Our target is a protein from Actinomycetes that contains a transcription factor zinc-finger domain. The site we care about is made mostly of loops, with a little helix and strand, and it mixes acidic side chains with cysteines and aromatic rings.

Here is the target sequence: MLVMPAQLVCPRCEQDWVRPYRFKADGTSFLLCTECDSLWWPDEAVAVARAHFLDDVVAARLGVEGNPWSDRVWADVIEPAPDFRR

And here is our starting design, an 82-residue minibinder: SPLDEGRRLLRNYMAARSDLERDFIARQIRRLIVTLASPGKIKRLRPEYREAFAILDEMREGKKPSPEEARVFLDIISDLAN

Predicted starting complex, target first:
Amino acid sequence: MLVMPAQLVCPRCEQDWVRPYRFKADGTSFLLCTECDSLWWPDEAVAVARAHFLDDVVAARLGVEGNPWSDRVWADVIEPAPDFRR
Amino acid sequence: SPLDEGRRLLRNYMAARSDLERDFIARQIRRLIVTLASPGKIKRLRPEYREAFAILDEMREGKKPSPEEARVFLDIISDLAN
């Protein structure tokens, strides 16, 4: 059973909620903990074993090795997705 | 070793020339901690983990840590790597 409540506590750091975001370029949605940068695709269980890291995902999408944020900020690439539903 | 990696990241943080790079490196130090932690080791918000994350949040805003503050997160890395 996929359990994705609106206010799910991040299972990795437990310091913040997991919240929906999307990539601005194509609208692809994901779940993000902005405290530890853990990322989950919507069809994945929100579990430590399945966690990705935002920076790795963004670097791959942009074709950048290393720091994808050296010349851009988060708002250039992602935005909150308040209408996302499980 | 993870402790050597933490020390390298701190050195790179102190040498960084932009706020964006400092933010990135601080998040890499936090990533090192969360990657080393077993599920549940952070969950009870032990005072030292909460303090370490607070220090790293300030580092993301450009505040260079004192040697005592740096020891907080480096000791956690060392303990987790053990």

The binder's second helix runs along the site. Its E21 hydrogen-bonds to target N67, and its F24 rests against target D55 and N67. Then come binder R27, R30 and R31, which pair with target acids, and binder V34, which meets target R12 and F53. The binder has an F53 of its own, in its third helix.

At each step we compare a variant with the running best. Every structure here is predicted, and every verdict on binding is computed from those structures rather than measured.

We begin with R30I, in the second helix. Relative to the running best, this swap weakens the predicted association with the target. The arginine forms salt bridges with target E35 and D37, hydrogen-bonds to the E35 backbone and lies against C36. Isoleucine cannot make those polar contacts, which may explain the loss, but the variant cannot be placed reliably on the target.

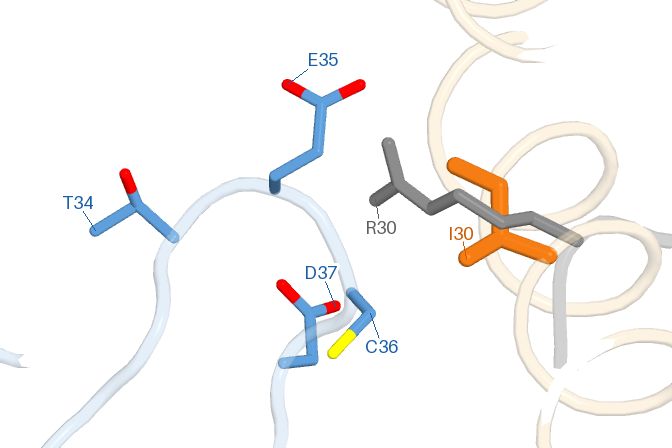
R30I beside target T34, E35, C36 and D37, with the old side chain in gray, the new one in orange and target residues in blue. Here and below, any dashes link polar atoms that lie close in one sampled model; the text counts only contacts that most of the models share.

Next, R30E comes together with binder F53Q. Basically, the pair pushes predicted binding far downward. No dependable pose emerges, so we reason from the old one. Glutamate would bring negative charge up to target E35 and D37, while glutamine removes the ring that leans on target Q15. Either could hurt, and we cannot separate them.

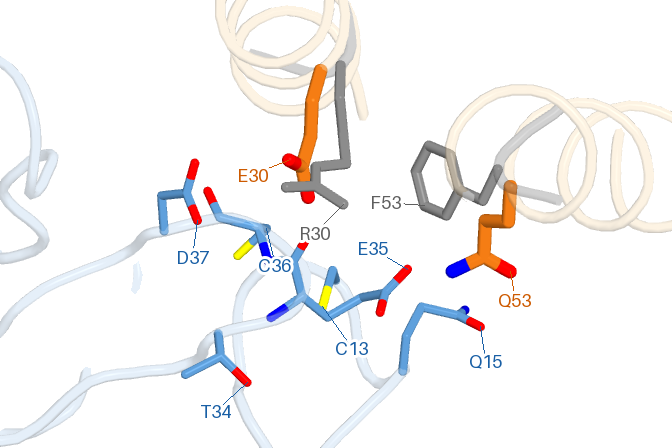
R30E and F53Q laid onto the earlier design's pose, near target Q15, E35, C36 and D37.

In the L20I variant, modelled recognition of the target is poorer. This second-helix leucine only grazes target W69, S70, R72 and V73, and the variant's placement is uncertain. Isoleucine branches close to the backbone and generally suits a helix less well, but such faint contacts don't explain the result.

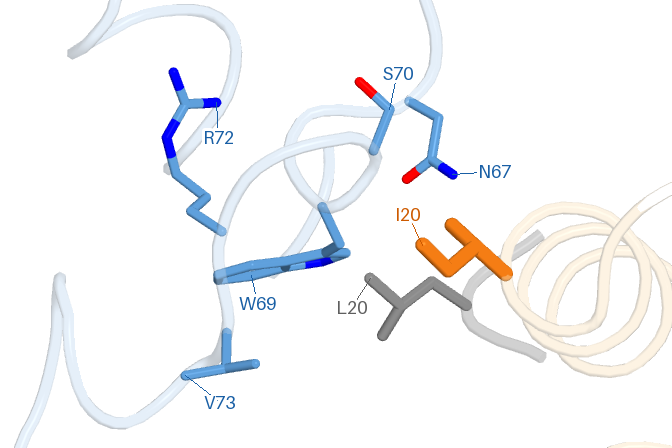
L20I with target N67, W69, S70, R72 and V73.

Now, when it comes to L45S, predicted binding stays about where it was. Neither leucine nor serine keeps a lasting contact with the target from this third-helix position. Elsewhere, binder R30 loses its salt bridge to target E35, at no apparent cost. We stay with the starting design.

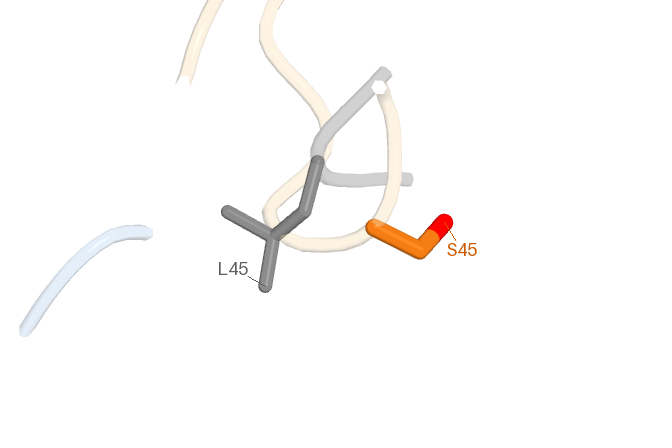
L45S, with the old binder laid onto the new pose and no target residue near enough to draw.

With R27L applied, binding to the target is expected to be greatly reduced. From the second helix, R27 forms salt bridges with target D37, on a strand, and D55, on a helix. Leucine offers those acids only hydrocarbon. Losing the charge pairing is a likely cause, though we have no trustworthy pose to inspect.

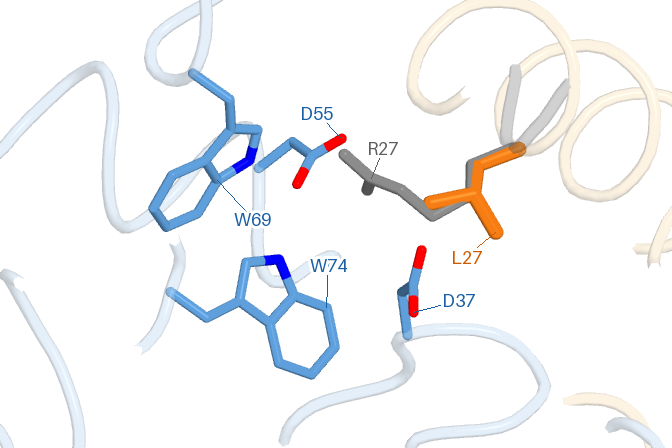
R27L laid onto the earlier design's pose, among target D37, D55, W69 and W74.

At the same position, we have R27I. Against the running best, it sharply weakens the computed association. Again the binder has no convincing placement. Two differently shaped hydrophobic side chains fare alike, which suggests that what target D37 and D55 miss is arginine's charge and reach.

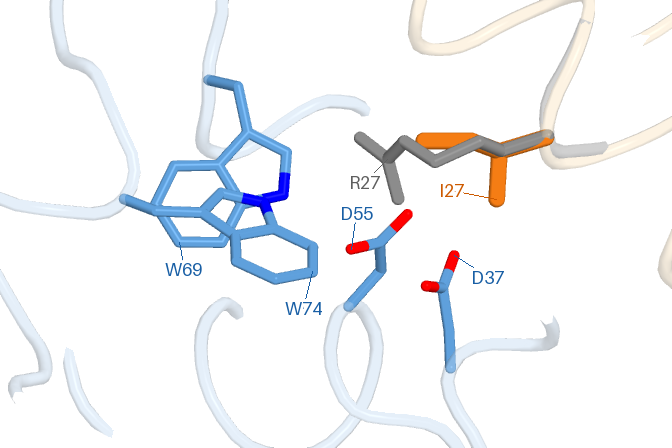
R27I laid onto the earlier design's pose, with target D37, D55, W69 and W74.

Then there is R30W. Basically, it drives predicted binding a long way down. A bulky, rigid ring replaces the flexible arginine that pairs with target E35 and D37. Lost polar contacts and crowding near target C36 are both plausible, but the new pose is too uncertain to tell us.

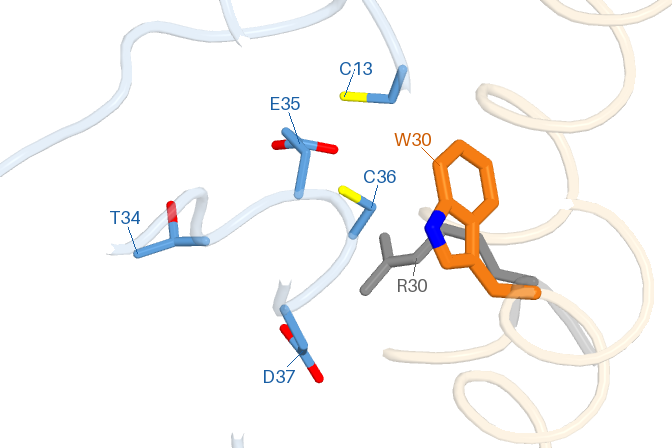
R30W beside target C13, T34, E35, C36 and D37.

In the E21R variant, predicted recognition is much poorer. The glutamate, in the second helix, accepts a hydrogen bond from target N67. Arginine is longer, oppositely charged and a donor, so it probably cannot fill that role, although its actual contacts remain unresolved. An acidic site apparently doesn't welcome positive charge everywhere.

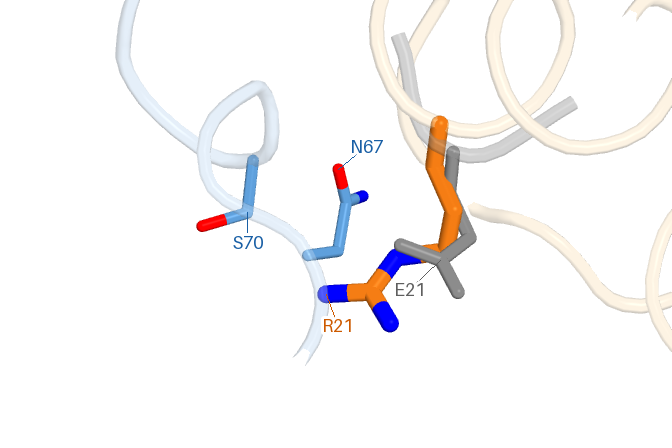
E21R with target N67 and S70.

When it comes to K43M, in the third helix, computed binding stays roughly level. The lysine just brushes target E14, and the methionine just brushes R12, C13 and E14, so neither seems to contribute much. The salt bridge from binder R30 to target E35 disappears here too. The starting design remains the running best.

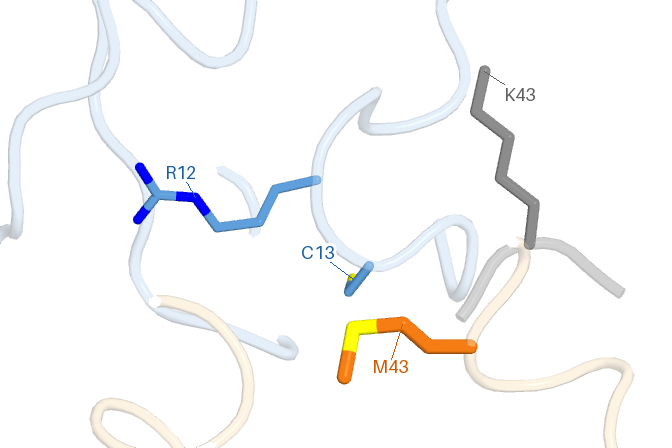
K43M near target R12 and C13, with the old binder laid onto the new pose.

With R50N and D57R applied, both in the third helix, binding is predicted to be greatly enhanced. Binder D57 holds a negative charge close to target E35. Arginine turns that likely repulsion into a salt bridge, lies along E35 and hydrogen-bonds to target Q15. Binder N50 also hydrogen-bonds to Q15, where R50 had no stable partner.

The effects spread. Binder R46 now pairs with target E14, binder V34 reaches target C13, and binder F24 trades target D55 for W69, while binder P39 leaves target V48. The charge reversal is an attractive explanation, but neither swap is tested alone. We carry both forward.

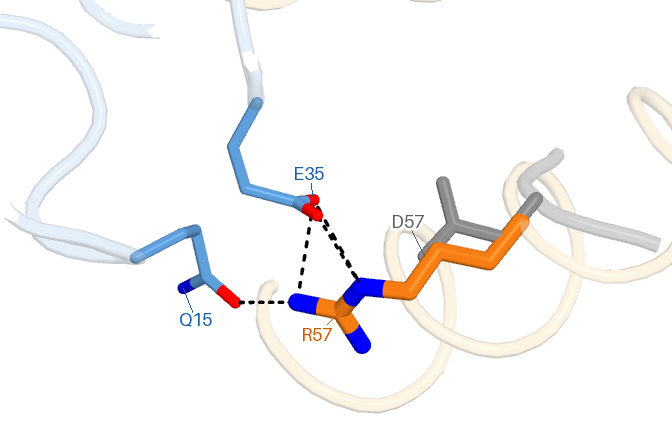
D57R with target Q15 and E35.

On this new background come R27V and R60P. Relative to the running best, they greatly weaken the modelled association, leaving no reliable pose. Valine cannot keep the salt bridges to target D37 and D55. Binder R60 only skims target T34, but proline could distort the third helix there. The result fits our other swaps at 27, though either change could contribute.

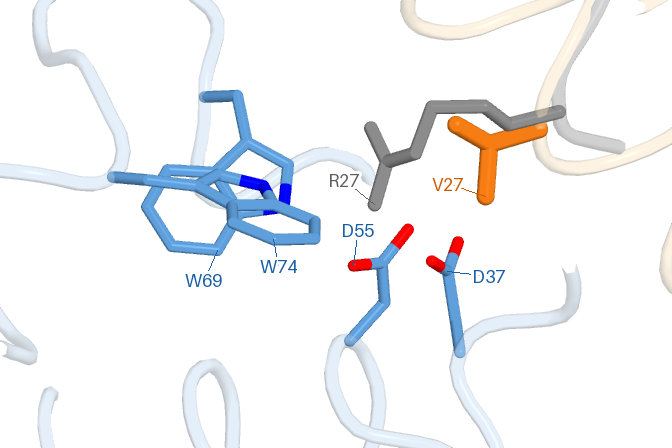
R27V laid onto the earlier design's pose, near target D37, D55, W69 and W74.

Now take F24N with R30L. Basically, they push computed binding downward. The phenylalanine lies against target N67 and W69; asparagine keeps only W69, adding a hydrogen bond to its backbone. Leucine hardly reaches target E35, giving up the arginine's backbone hydrogen bond there, its packing against C36 and its salt bridge to D37.

Elsewhere, binder R27 gains contact with target W74 but loses its bridge to D55. Binder R60 gains a hydrogen bond to the target T34 backbone, while binder R57 loses its bond to target Q15. The losses seem to outweigh the gains, but we can't assign them to one swap.

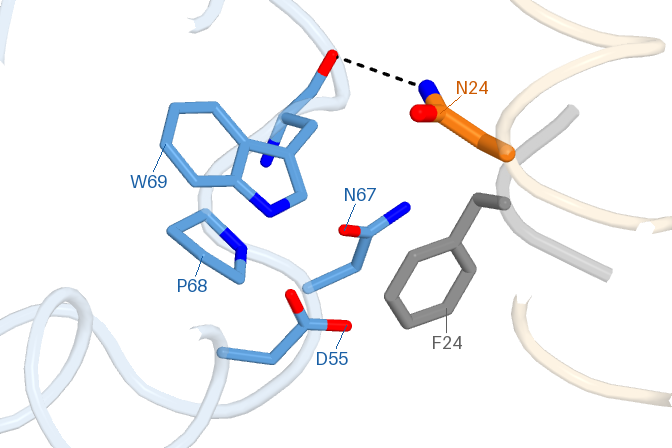
F24N beside target D55, N67, P68 and W69.

In the binder's F53M variant, predicted recognition is poorer. In the running best, this third-helix ring covers target C13 and Q15, whereas methionine touches only Q15. A broad, flat side chain presumably fits this loop better than a slim, flexible one.

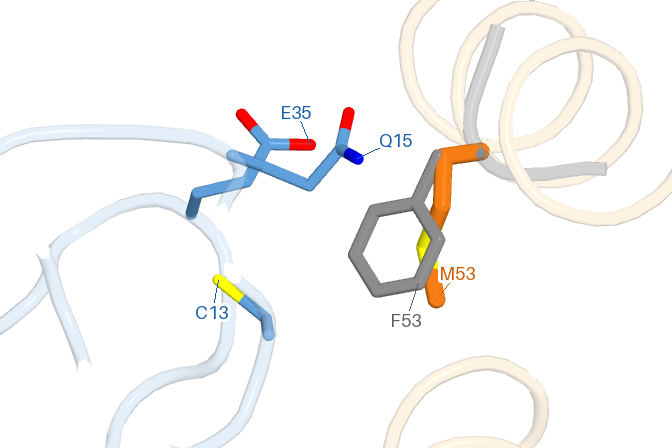
Binder F53M with target C13, Q15 and E35.

Now, when it comes to Q28R, in the second helix, modelled binding gets better. The glutamine is at the fringe of target D55, and the arginine makes no persistent contact at all, so direct contacts don't account for the gain. Longer-range attraction to the acidic surface is one possibility. Q28R joins the running best.

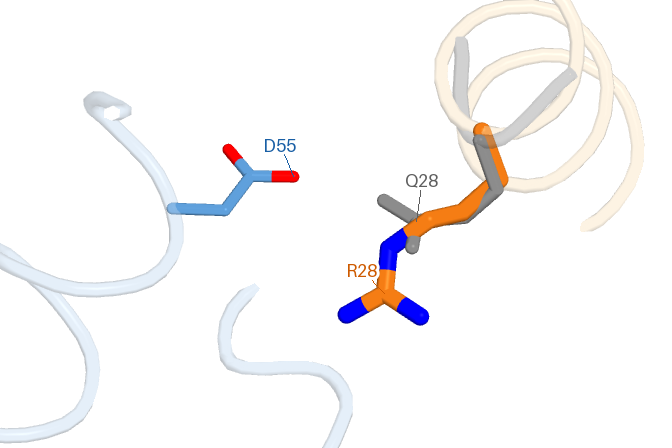
Q28R with target D55.

With L20Y and Y49W applied, expected binding is sharply reduced. At binder position 20, an already light touch shrinks to target W69 alone. In the third helix, tryptophan keeps the tyrosine's packing and backbone hydrogen bond with target C13, but loses Q15. Binder V34 also comes away from target C13 and C36, and binder I42 from target E14. Perhaps the added bulk unseats the helices, though we can't say which swap is responsible.

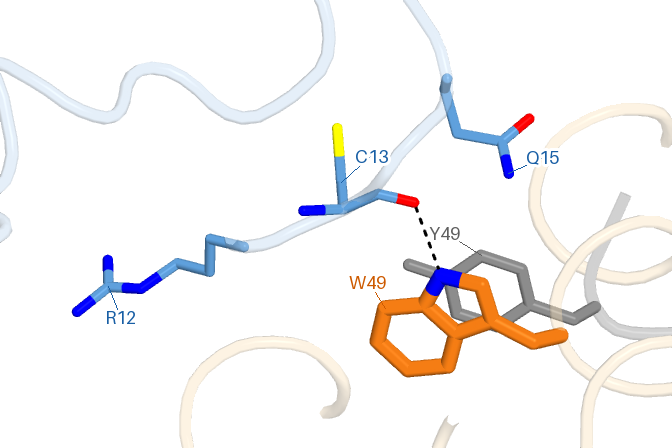
Y49W beside target R12, C13 and Q15.

Next is F24Q. Compared with the running best, it weakens the predicted association by a wide margin. Here the ring rests on target N67, while glutamine settles against W69 instead. Binder V34 loses target C36, and binder F53 picks up target E35. Since this swap comes alone, it suggests that a flexible amide is a poor substitute for an aromatic face against this loop.

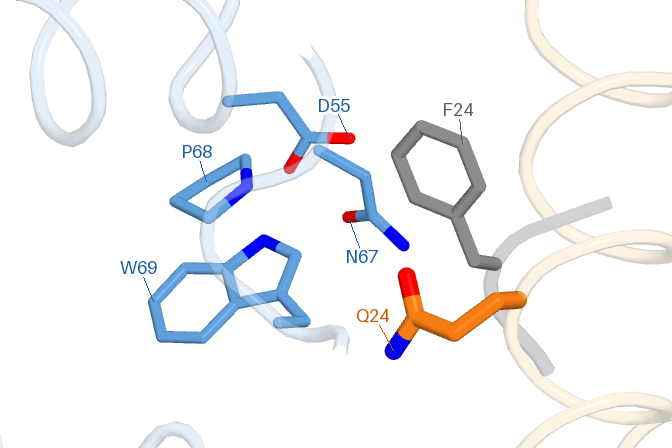
F24Q with target D55, N67, P68 and W69.

And we return to R30I, on the current background. Basically, it pushes predicted binding upward, and we keep it. Isoleucine gives up the salt bridge to target D37 and the contacts with E35, but stays against C36, while binder R60 gains a hydrogen bond to the target T34 backbone.

Why would the swap that hurt at the start help now? The background differs by Q28R, R50N and D57R. With binder R57 serving target E35 and binder R27 still serving D37, position 30 may be free to favor compact hydrophobic packing. That is an inference, and the E35 bridge can't be the whole story, since R30 lost it harmlessly in the L45S and K43M variants.

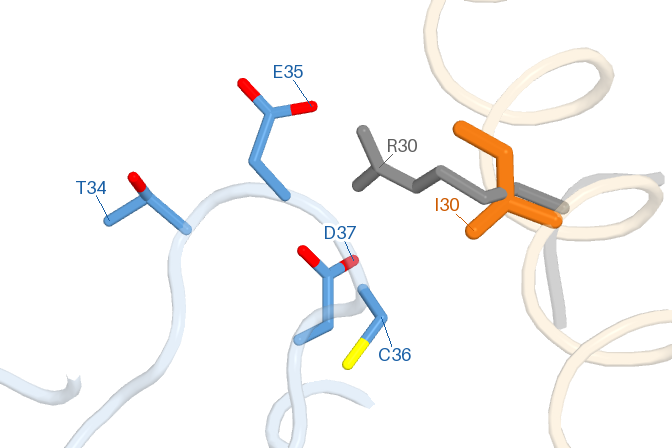
R30I near target T34, E35, C36 and D37.

So the overall best carries Q28R, R30I, R50N and D57R. It is predicted to bind far better than the start, with a confidently modelled interface.

Here is its sequence: SPLDEGRRLLRNYMAARSDLERDFIARRIIRLIVTLASPGKIKRLRPEYNEAFAILREMREGKKPSPEEARVFLDIISDLAN

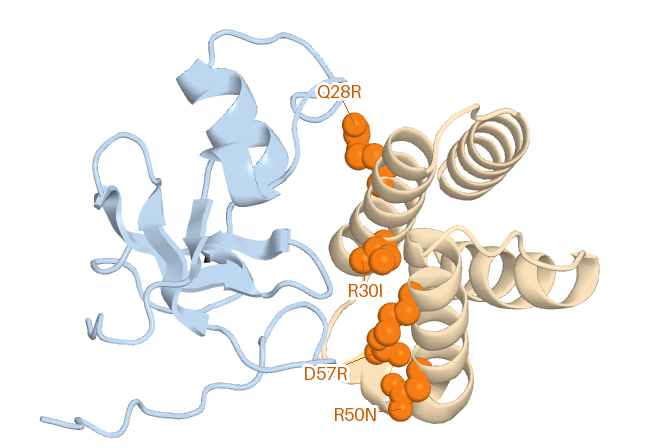
The whole final complex, with the target in pale blue, the binder in pale orange and side chains that differ from the start as orange spheres.

What does this target want from a binder? On the second helix, the predictions favor arginine at 27, facing target D37 and D55, and phenylalanine at 24, against target N67 and W69. Binder R31 pairs with target D56, and binder V34 nestles among target R12, C13, C36 and F53, though neither is varied here. Arginine at 28 helps without a clear contact. Isoleucine at 30 suits target C36, but is favored only with the other retained swaps in place.

On the third helix, the predictions favor asparagine at 50 together with arginine at 57, giving target Q15 hydrogen-bond partners and target E35 an opposite charge. They keep tyrosine at 49 and phenylalanine at 53 against the target loop around C13. Binder I42 and R46 attend to target E14, and binder R60 to the backbone of target T34.

The predictions argue against hydrophobic replacements at binder position 27, glutamine at 24, tryptophan at 30, methionine at 53, arginine at 21 and isoleucine at 20, and probably against an acid facing target E35. In short, they favor positive charges placed to meet the target's acids, with well-fitted rings and compact hydrophobic side chains along its loops.